The target was a DUF192 domain-containing protein from Candidatus Levybacteria.

Target sequence: MYNEIMIKNISKNTIISMDFNLLKDFWNKSKGLINSNIPKTIVFYTRFGIHTFGMKYPIDVIVADKKFKVIAISESLKPNRIFLWKKKGNLVIELEKDVILKTQTEINDFLELNL

Starting nanobody, numbered sequentially along the chain: QVQLQESGGGLVQAGGSLRLSCAASGNNVNFYIMGWYRQAPGKERELVASILSDGSARYADSVKGRFTISRDNAKNTVYLQMNSLKPEDTAVYYCAASDPRFVGAGLRGRGAYEYWGQGTQVTVSS

Folding the sequences together gives this model.
């Protein structure tokens, strides 16, 4: 399943993640933020925003629309926070901190997810 | 295999400047994403600057306008020019290299950072 679960930033020609968990329901999305045994890259869909209550460490967050265009980012989002976005976009990628800076991911970049 | 060696650290007065160097050796190092990280006592290691193989550079907000990352692919060397230094810049600075094909969590369960230098101390005094 390697390469088939990769997240690329095609605008920057960088790879954001080689391995991610796609979380499909609302309750698992909340639990995924807390579980230390889950891979560091979590992908899910939501329209409501996200929270980091119960987290032990900061994370990076990328939000994309249905065309995989980045519409919002949060670098080093601390535990016990809520992150909301105004533009229409519902694909959320949660990453270990510093990945956004390292891959130079910016708003309006285009991603490629190999699902 | 990539090996990294930092140099150029030291003691400097606030407002001063310092230039760090990172000599890289190994196969295909010119294609790697290079970065400078720092770790102050009691704090988590943080990325302060990244540079892609094409020379595109990005910075953490805490250092924008003061630090400049650059690379010389002919010499396999990455630099961090640090200007207008502040006491809060005091840290051990690490050079890091990442294969752009394996950034982030990989299928092997490894983090995004494949190779690290041993670090160089920067101390900024008033």
């Amino acid at each position: 399943m390697y390469n088939e679960i990769m997240i690329k930033n095609i605008s920057k020609n960088t790879i954001i993640s080689m391995d991610f968990n796609l979380l499909k329901d609302f309750w698992n999305k909340s639990k995924g933020l807390i579980n230390s045994n889950i891979p560091k890259t979590i992908v899910f869909y939501t329209r409501f925003g996200i929270h980091t209550f119960g987290m032990k460490y900061p994370i990076d967050v990328i939000v994309a629309d249905k065309k995989f265009k980045v519409i919002a980012i949060s670098e080093s989002l601390k535990p016990n926070r809520i992150f909301l976005w105004k533009k229409k976009g519902n694909l959320v990628i949660e990453l270990e901190k510093d990945v956004i800076l390292k891959t130079q991911t910016e708003i309006n970049d285009f991603l490629e997810l190999n699902l | 295999q990539v090996q990294l060696q930092e140099s150029g650290g030291g003691l400097v007065q606030a407002g001063g400047s310092l230039r760090l160097s990172c000599a890289a050796s190994g196969n295909n190092v010119n294609f790697y994403i290079m970065g400078w990280y720092r770790q102050a006592p009691g704090k988590e290691r943080e990325l302060v600057a990244s540079i892609l193989s094409d020379g595109s550079a990005r910075y953490a907000d805490s250092v924008k306008g003061r630090f400049t990352i650059s690379r010389d692919n002919a010499k396999n060397t990455v630099y961090l020019q640090m200007n207008s230094l502040k006491p809060e810049d005091t840290a051990v600075y690490y050079c890091a290299a990442s294969d752009p094909r394996f950034v982030g969590a990989g299928l092997r369960g490894r983090g995004a950072y494949e190779y690290w230098g041993q670090g160089t101390q920067v101390t900024v005094s008033s």

None of these binders was made or assayed; all structures and binding effects are predictions.

Design 1 carried Y32N+A112G. Binder Y32 in CDR1 had no stable contact, while A112 in CDR3 lay against target K102 and made a backbone hydrogen bond to it. The design ranked higher and became the parent sequence. In a shifted pose, N32 hydrogen-bonded to the backbone of target K12 and N13, and binder L52 and P100 settled against target K12 to T14. Binder G112, S98 and Y113 lost their hold on target K102, and R45 its bond to target K97. The new anchoring probably outweighed these losses, although neither mutation was tried alone.

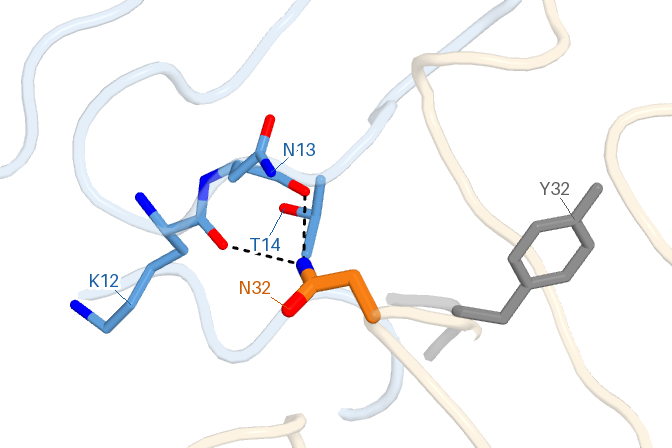
Y32N beside target K12, N13 and T14, with the old binder overlaid on the new pose (old side chain gray, new orange, target blue). Throughout, dashed lines are the polar contacts of just the one model drawn; a bond that most other predictions lack is treated as absent in the text.

Design 2 added I33F+S53I+D54S. Binder I33 had rested on target K102, whereas S53 and D54 in CDR2 had no lasting partner. Predicted binding improved, and all three mutations entered the parent sequence. F33 stayed on target K102, I53 and S54 remained free, and binder S56 gained a hydrogen bond to target Q104. An aromatic ring may cover the lysine's aliphatic stem better, but its contribution was not isolated.

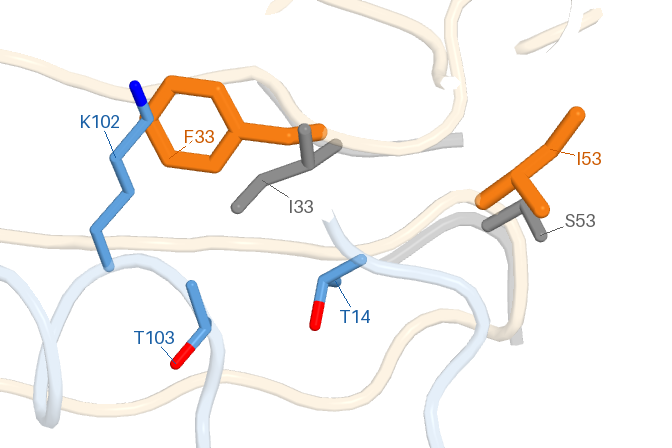
I33F and S53I with target T14, K102 and T103.

Design 3 was R58G+R108H. Binder R58 had lain against target Q104 and formed a salt bridge with E106; binder R108 only grazed target Y2. This design ranked lower than the parent. G58 scarcely reached the target, H108 made no steady contact, and a shift in pose cost contacts with target K12 and K102. Removing the salt bridge was the likeliest cause.

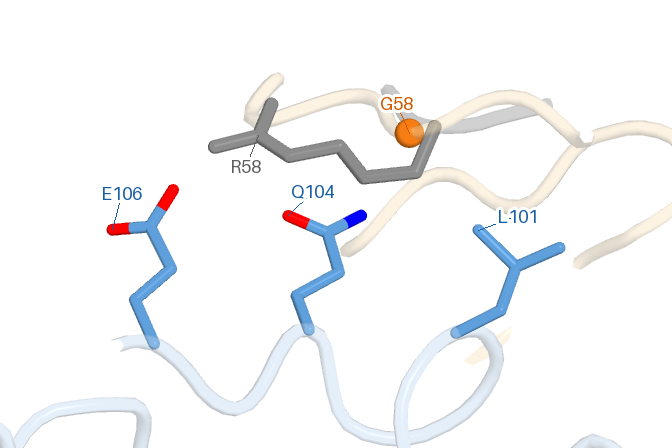
R58G with target L101, Q104 and E106.

Design 4 combined F33L+Y59F+S98P. Binder F33 had covered target K102, while Y59 and S98 brushed target L101 and K102, respectively. Predicted binding was greatly reduced. L33 contacted target T14 and K102, but the pose moved, and binder L52, P100 and V103 came away from target T14, N13 and M18, respectively. Proline at position 98 may have reshaped CDR3, though the other mutations could share responsibility.

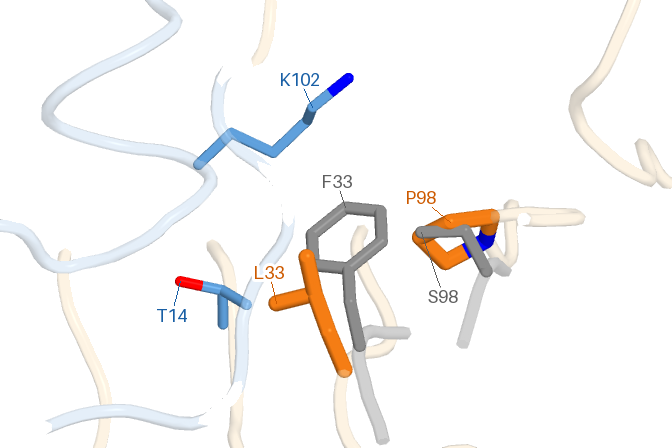
F33L and S98P with target T14 and K102.

Design 5 made the single mutation S50Y. This CDR2 serine had hydrogen-bonded to target Q104 and to the backbone of target L101 and K102. The variant ranked far lower, and no reliable pose emerged. Tyrosine was probably too large for a site where a short hydroxyl side chain fitted close against the target backbone.

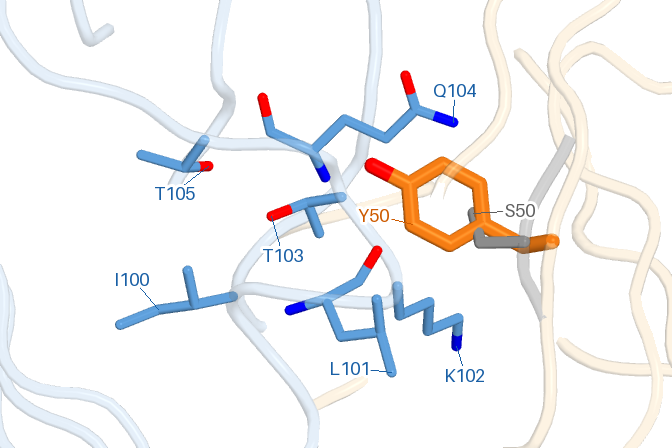
S50Y overlaid on the parent pose, with target I100 to T105.

Design 6 introduced N32P+S54D. Binder N32 had bonded to the backbone of target K12 and N13, and S54 had no regular partner. Predicted binding fell sharply, and the binder could not be placed with confidence. Proline cannot donate the hydrogen bonds that asparagine does, which seems a likelier explanation than the return of the original aspartate at position 54.

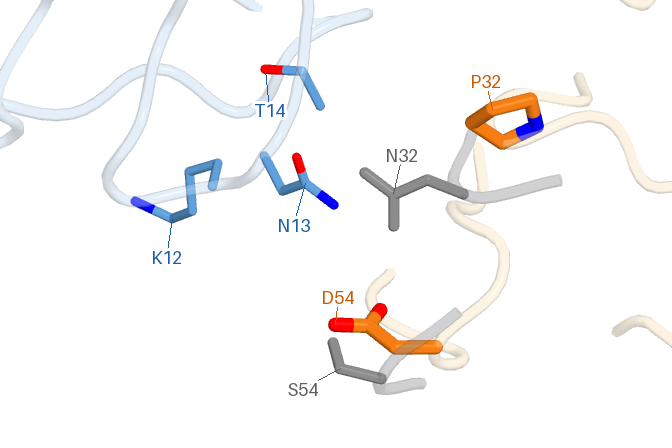
N32P and S54D with target K12, N13 and T14.

Design 7 contained Y59H+G109E+Y113I. Binder Y59 had skimmed target L101, G109 had been free, and Y113 had leaned on target M18. It ranked below the parent. The binder adopted a different pose, with I113 on target K102, E109 just reaching target I38, and H59 disengaged. Losing the pairing of aromatic ring and methionine may have contributed, but the rearrangement obscured the cause.

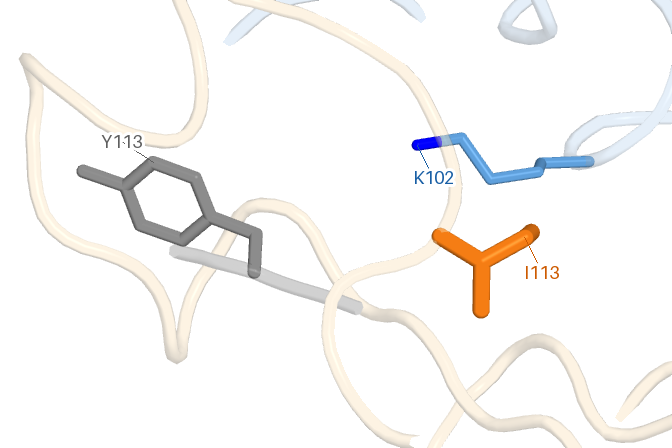
Y113I with target K102, the old binder overlaid on the new pose.

Design 8 changed CDR3 through S98L+P100A. S98 had only a glancing contact with target K102, whereas P100 nestled against target K8, N13 and I15. The result was a large reduction in predicted binding, with no dependable pose. Alanine would offer less surface and less loop rigidity than proline, and leucine might crowd position 98.

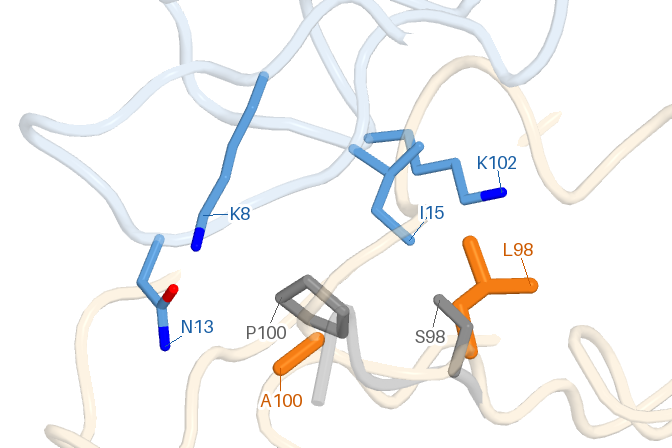
P100A and S98L overlaid on the parent pose, with target K8, N13, I15 and K102.

Design 9 was S50D+V103I+R110K. Binder S50 had bonded to target L101, K102 and Q104, binder V103 had touched target M18, and R110 had no stable contact. The design ranked much lower, and its placement was uncertain. A carboxylate would be a poor partner for backbone carbonyls, making S50D a plausible cause, although V103I could not be excluded.

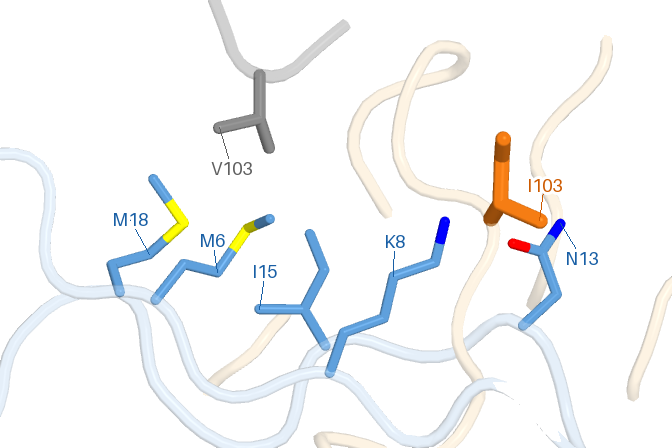
V103I overlaid on the parent pose, with target M6, K8, N13, I15 and M18.

Design 10 carried only L107P, at a CDR3 position with no persistent target contact. It ranked higher and became the parent sequence. P107 only brushed target Y2, too little to explain the gain. Proline may instead have steadied the loop in its bound shape.

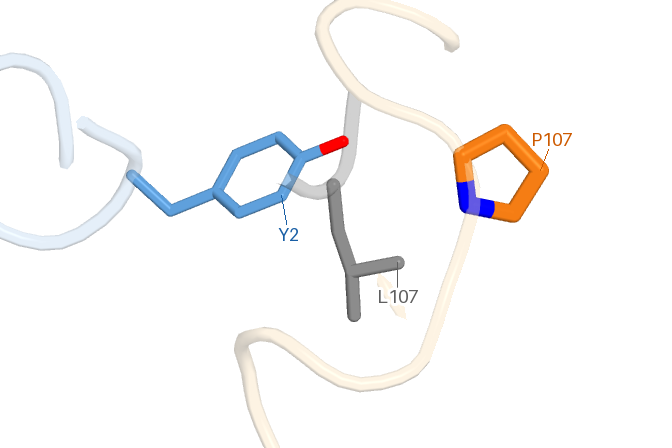
L107P with target Y2.

Design 11 paired S50W+P100K. Binder S50 had hydrogen-bonded to target K102 and Q104, and P100 had sat against target K8, N13, T14 and I15. Predicted binding was strongly reduced, and no trustworthy complex was obtained. Tryptophan probably overfilled the serine site, while lysine would bring flexibility and a like charge near target K8.

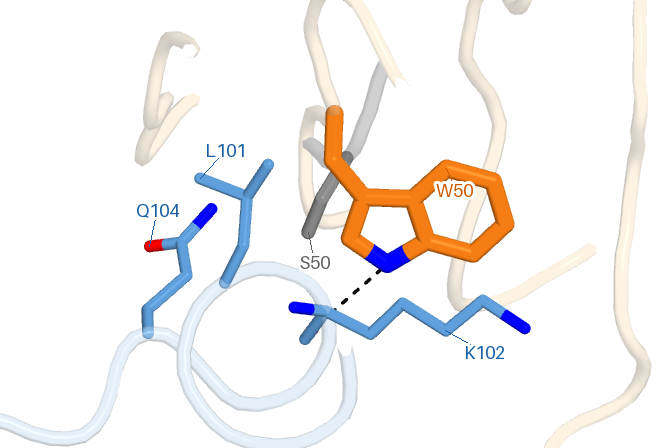
S50W with target L101, K102 and Q104.

Design 12 introduced D99N+V103I+Y113M. Binder D99 had lightly touched target N13 and I15, while V103 and Y113 both lay against target M18. It ranked far below the parent. Without a credible pose the reason was unclear, though altering both partners of target M18 may have spoiled the fit.

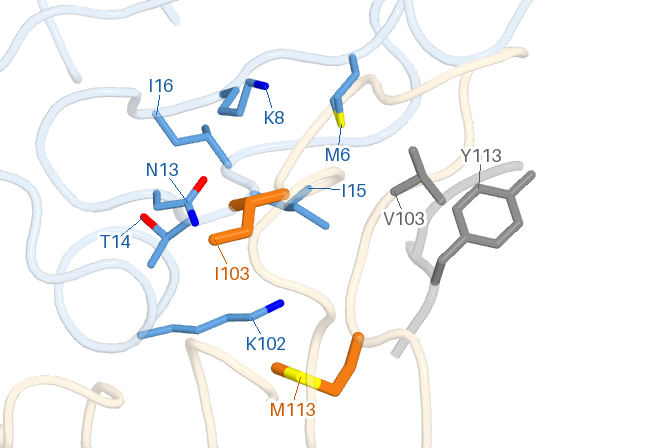
V103I and Y113M overlaid on the parent pose, with target M6, K8, N13 to I16 and K102.

Design 13 combined A57G+P100H+E114H. Binder A57 had grazed target Q104, P100 had occupied the strand surface around target N13, and E114 had formed a salt bridge with target K102. Predicted binding dropped steeply. H100 lost the strand contacts and H114 the salt bridge. The shifted pose offered new interactions, including binder R58 with target E75 and binder G104 with target I15, but broke hydrogen bonds to target K12, D98 and K102. The gains apparently did not compensate.

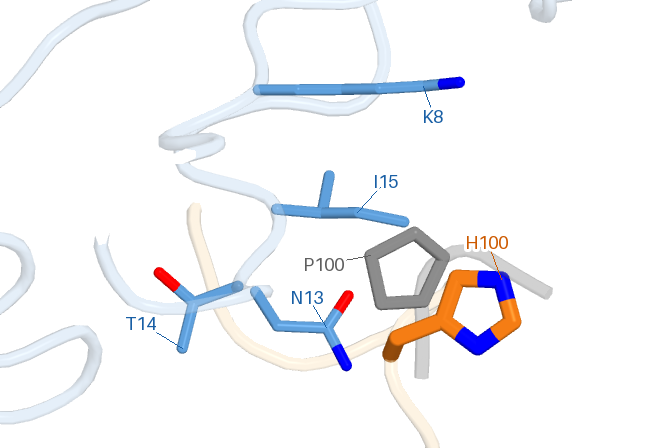
P100H with target K8, N13, T14 and I15.

Design 14 was S50H+S56G+G104E. Both binder serines had hydrogen-bonded to target Q104, S50 also to target K102, and binder G104 had just reached target Y2. The variant ranked much lower, with its pose unresolved. Crowding by histidine and loss of the S56 hydroxyl could both have disrupted the bonds around target Q104.

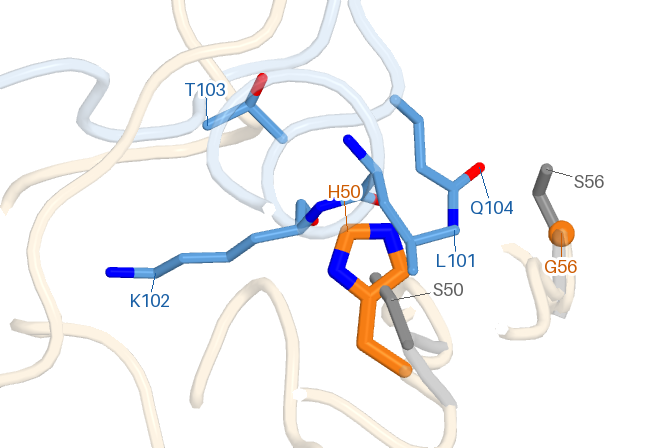
S50H and S56G overlaid on the parent pose, with target L101 to Q104.

Design 15 carried R108S+G112A. Binder R108 had marginal contact with target Y2, and G112 had none that lasted. Predicted binding was essentially unchanged, so the parent was kept. Neither new residue engaged the target steadily. This tolerance suggested, without proving it, that Y32N mattered most in design 1 and R58G in design 3.

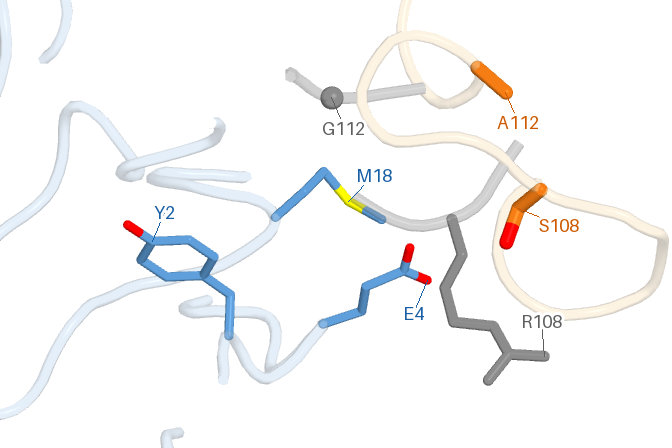
R108S and G112A with target Y2, E4 and M18.

The best overall was design 10, carrying Y32N+I33F+S53I+D54S+L107P+A112G. It ranked far higher than the starting nanobody, and its interface was predicted with confidence.

Final sequence: QVQLQESGGGLVQAGGSLRLSCAASGNNVNFNFMGWYRQAPGKERELVASILISGSARYADSVKGRFTISRDNAKNTVYLQMNSLKPEDTAVYYCAASDPRFVGAGPRGRGGYEYWGQGTQVTVSS

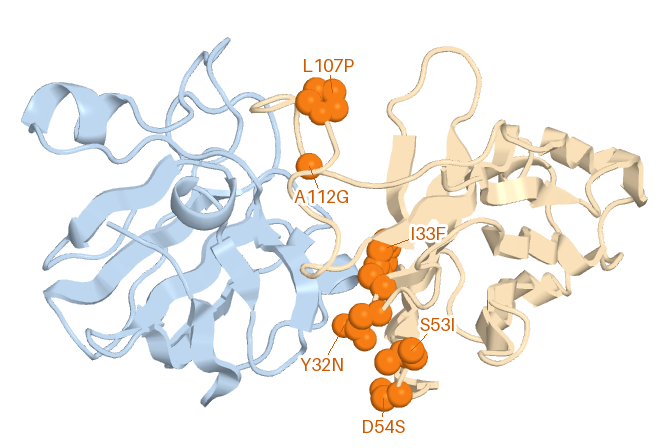
The final complex, with the target pale blue, the binder pale orange and side chains that differ from the start as orange spheres.

The predictions favored a binder that held two areas of this target. Around target D98 to E106, they favored small hydroxyl side chains at binder S50 and S56 for hydrogen bonding to target Q104, with hydrophobic F33 and framework L47 against target K102. Binder R58 and E114 supplied opposite charges for target E106 and K102, respectively. On the target strands, they favored an amide at binder N32 for the backbone of target K12 and N13, and a compact proline at binder 100. Binder V103 and Y113 gave nonpolar cover to target M18, and proline was preferred to leucine at binder 107.

The clearest thing to avoid was bulk at binder 50. Designs that put a charge there, replaced N32, R58, P100, V103 or Y113, or substituted S98 also had reduced predicted binding, although each of those mutations came with others.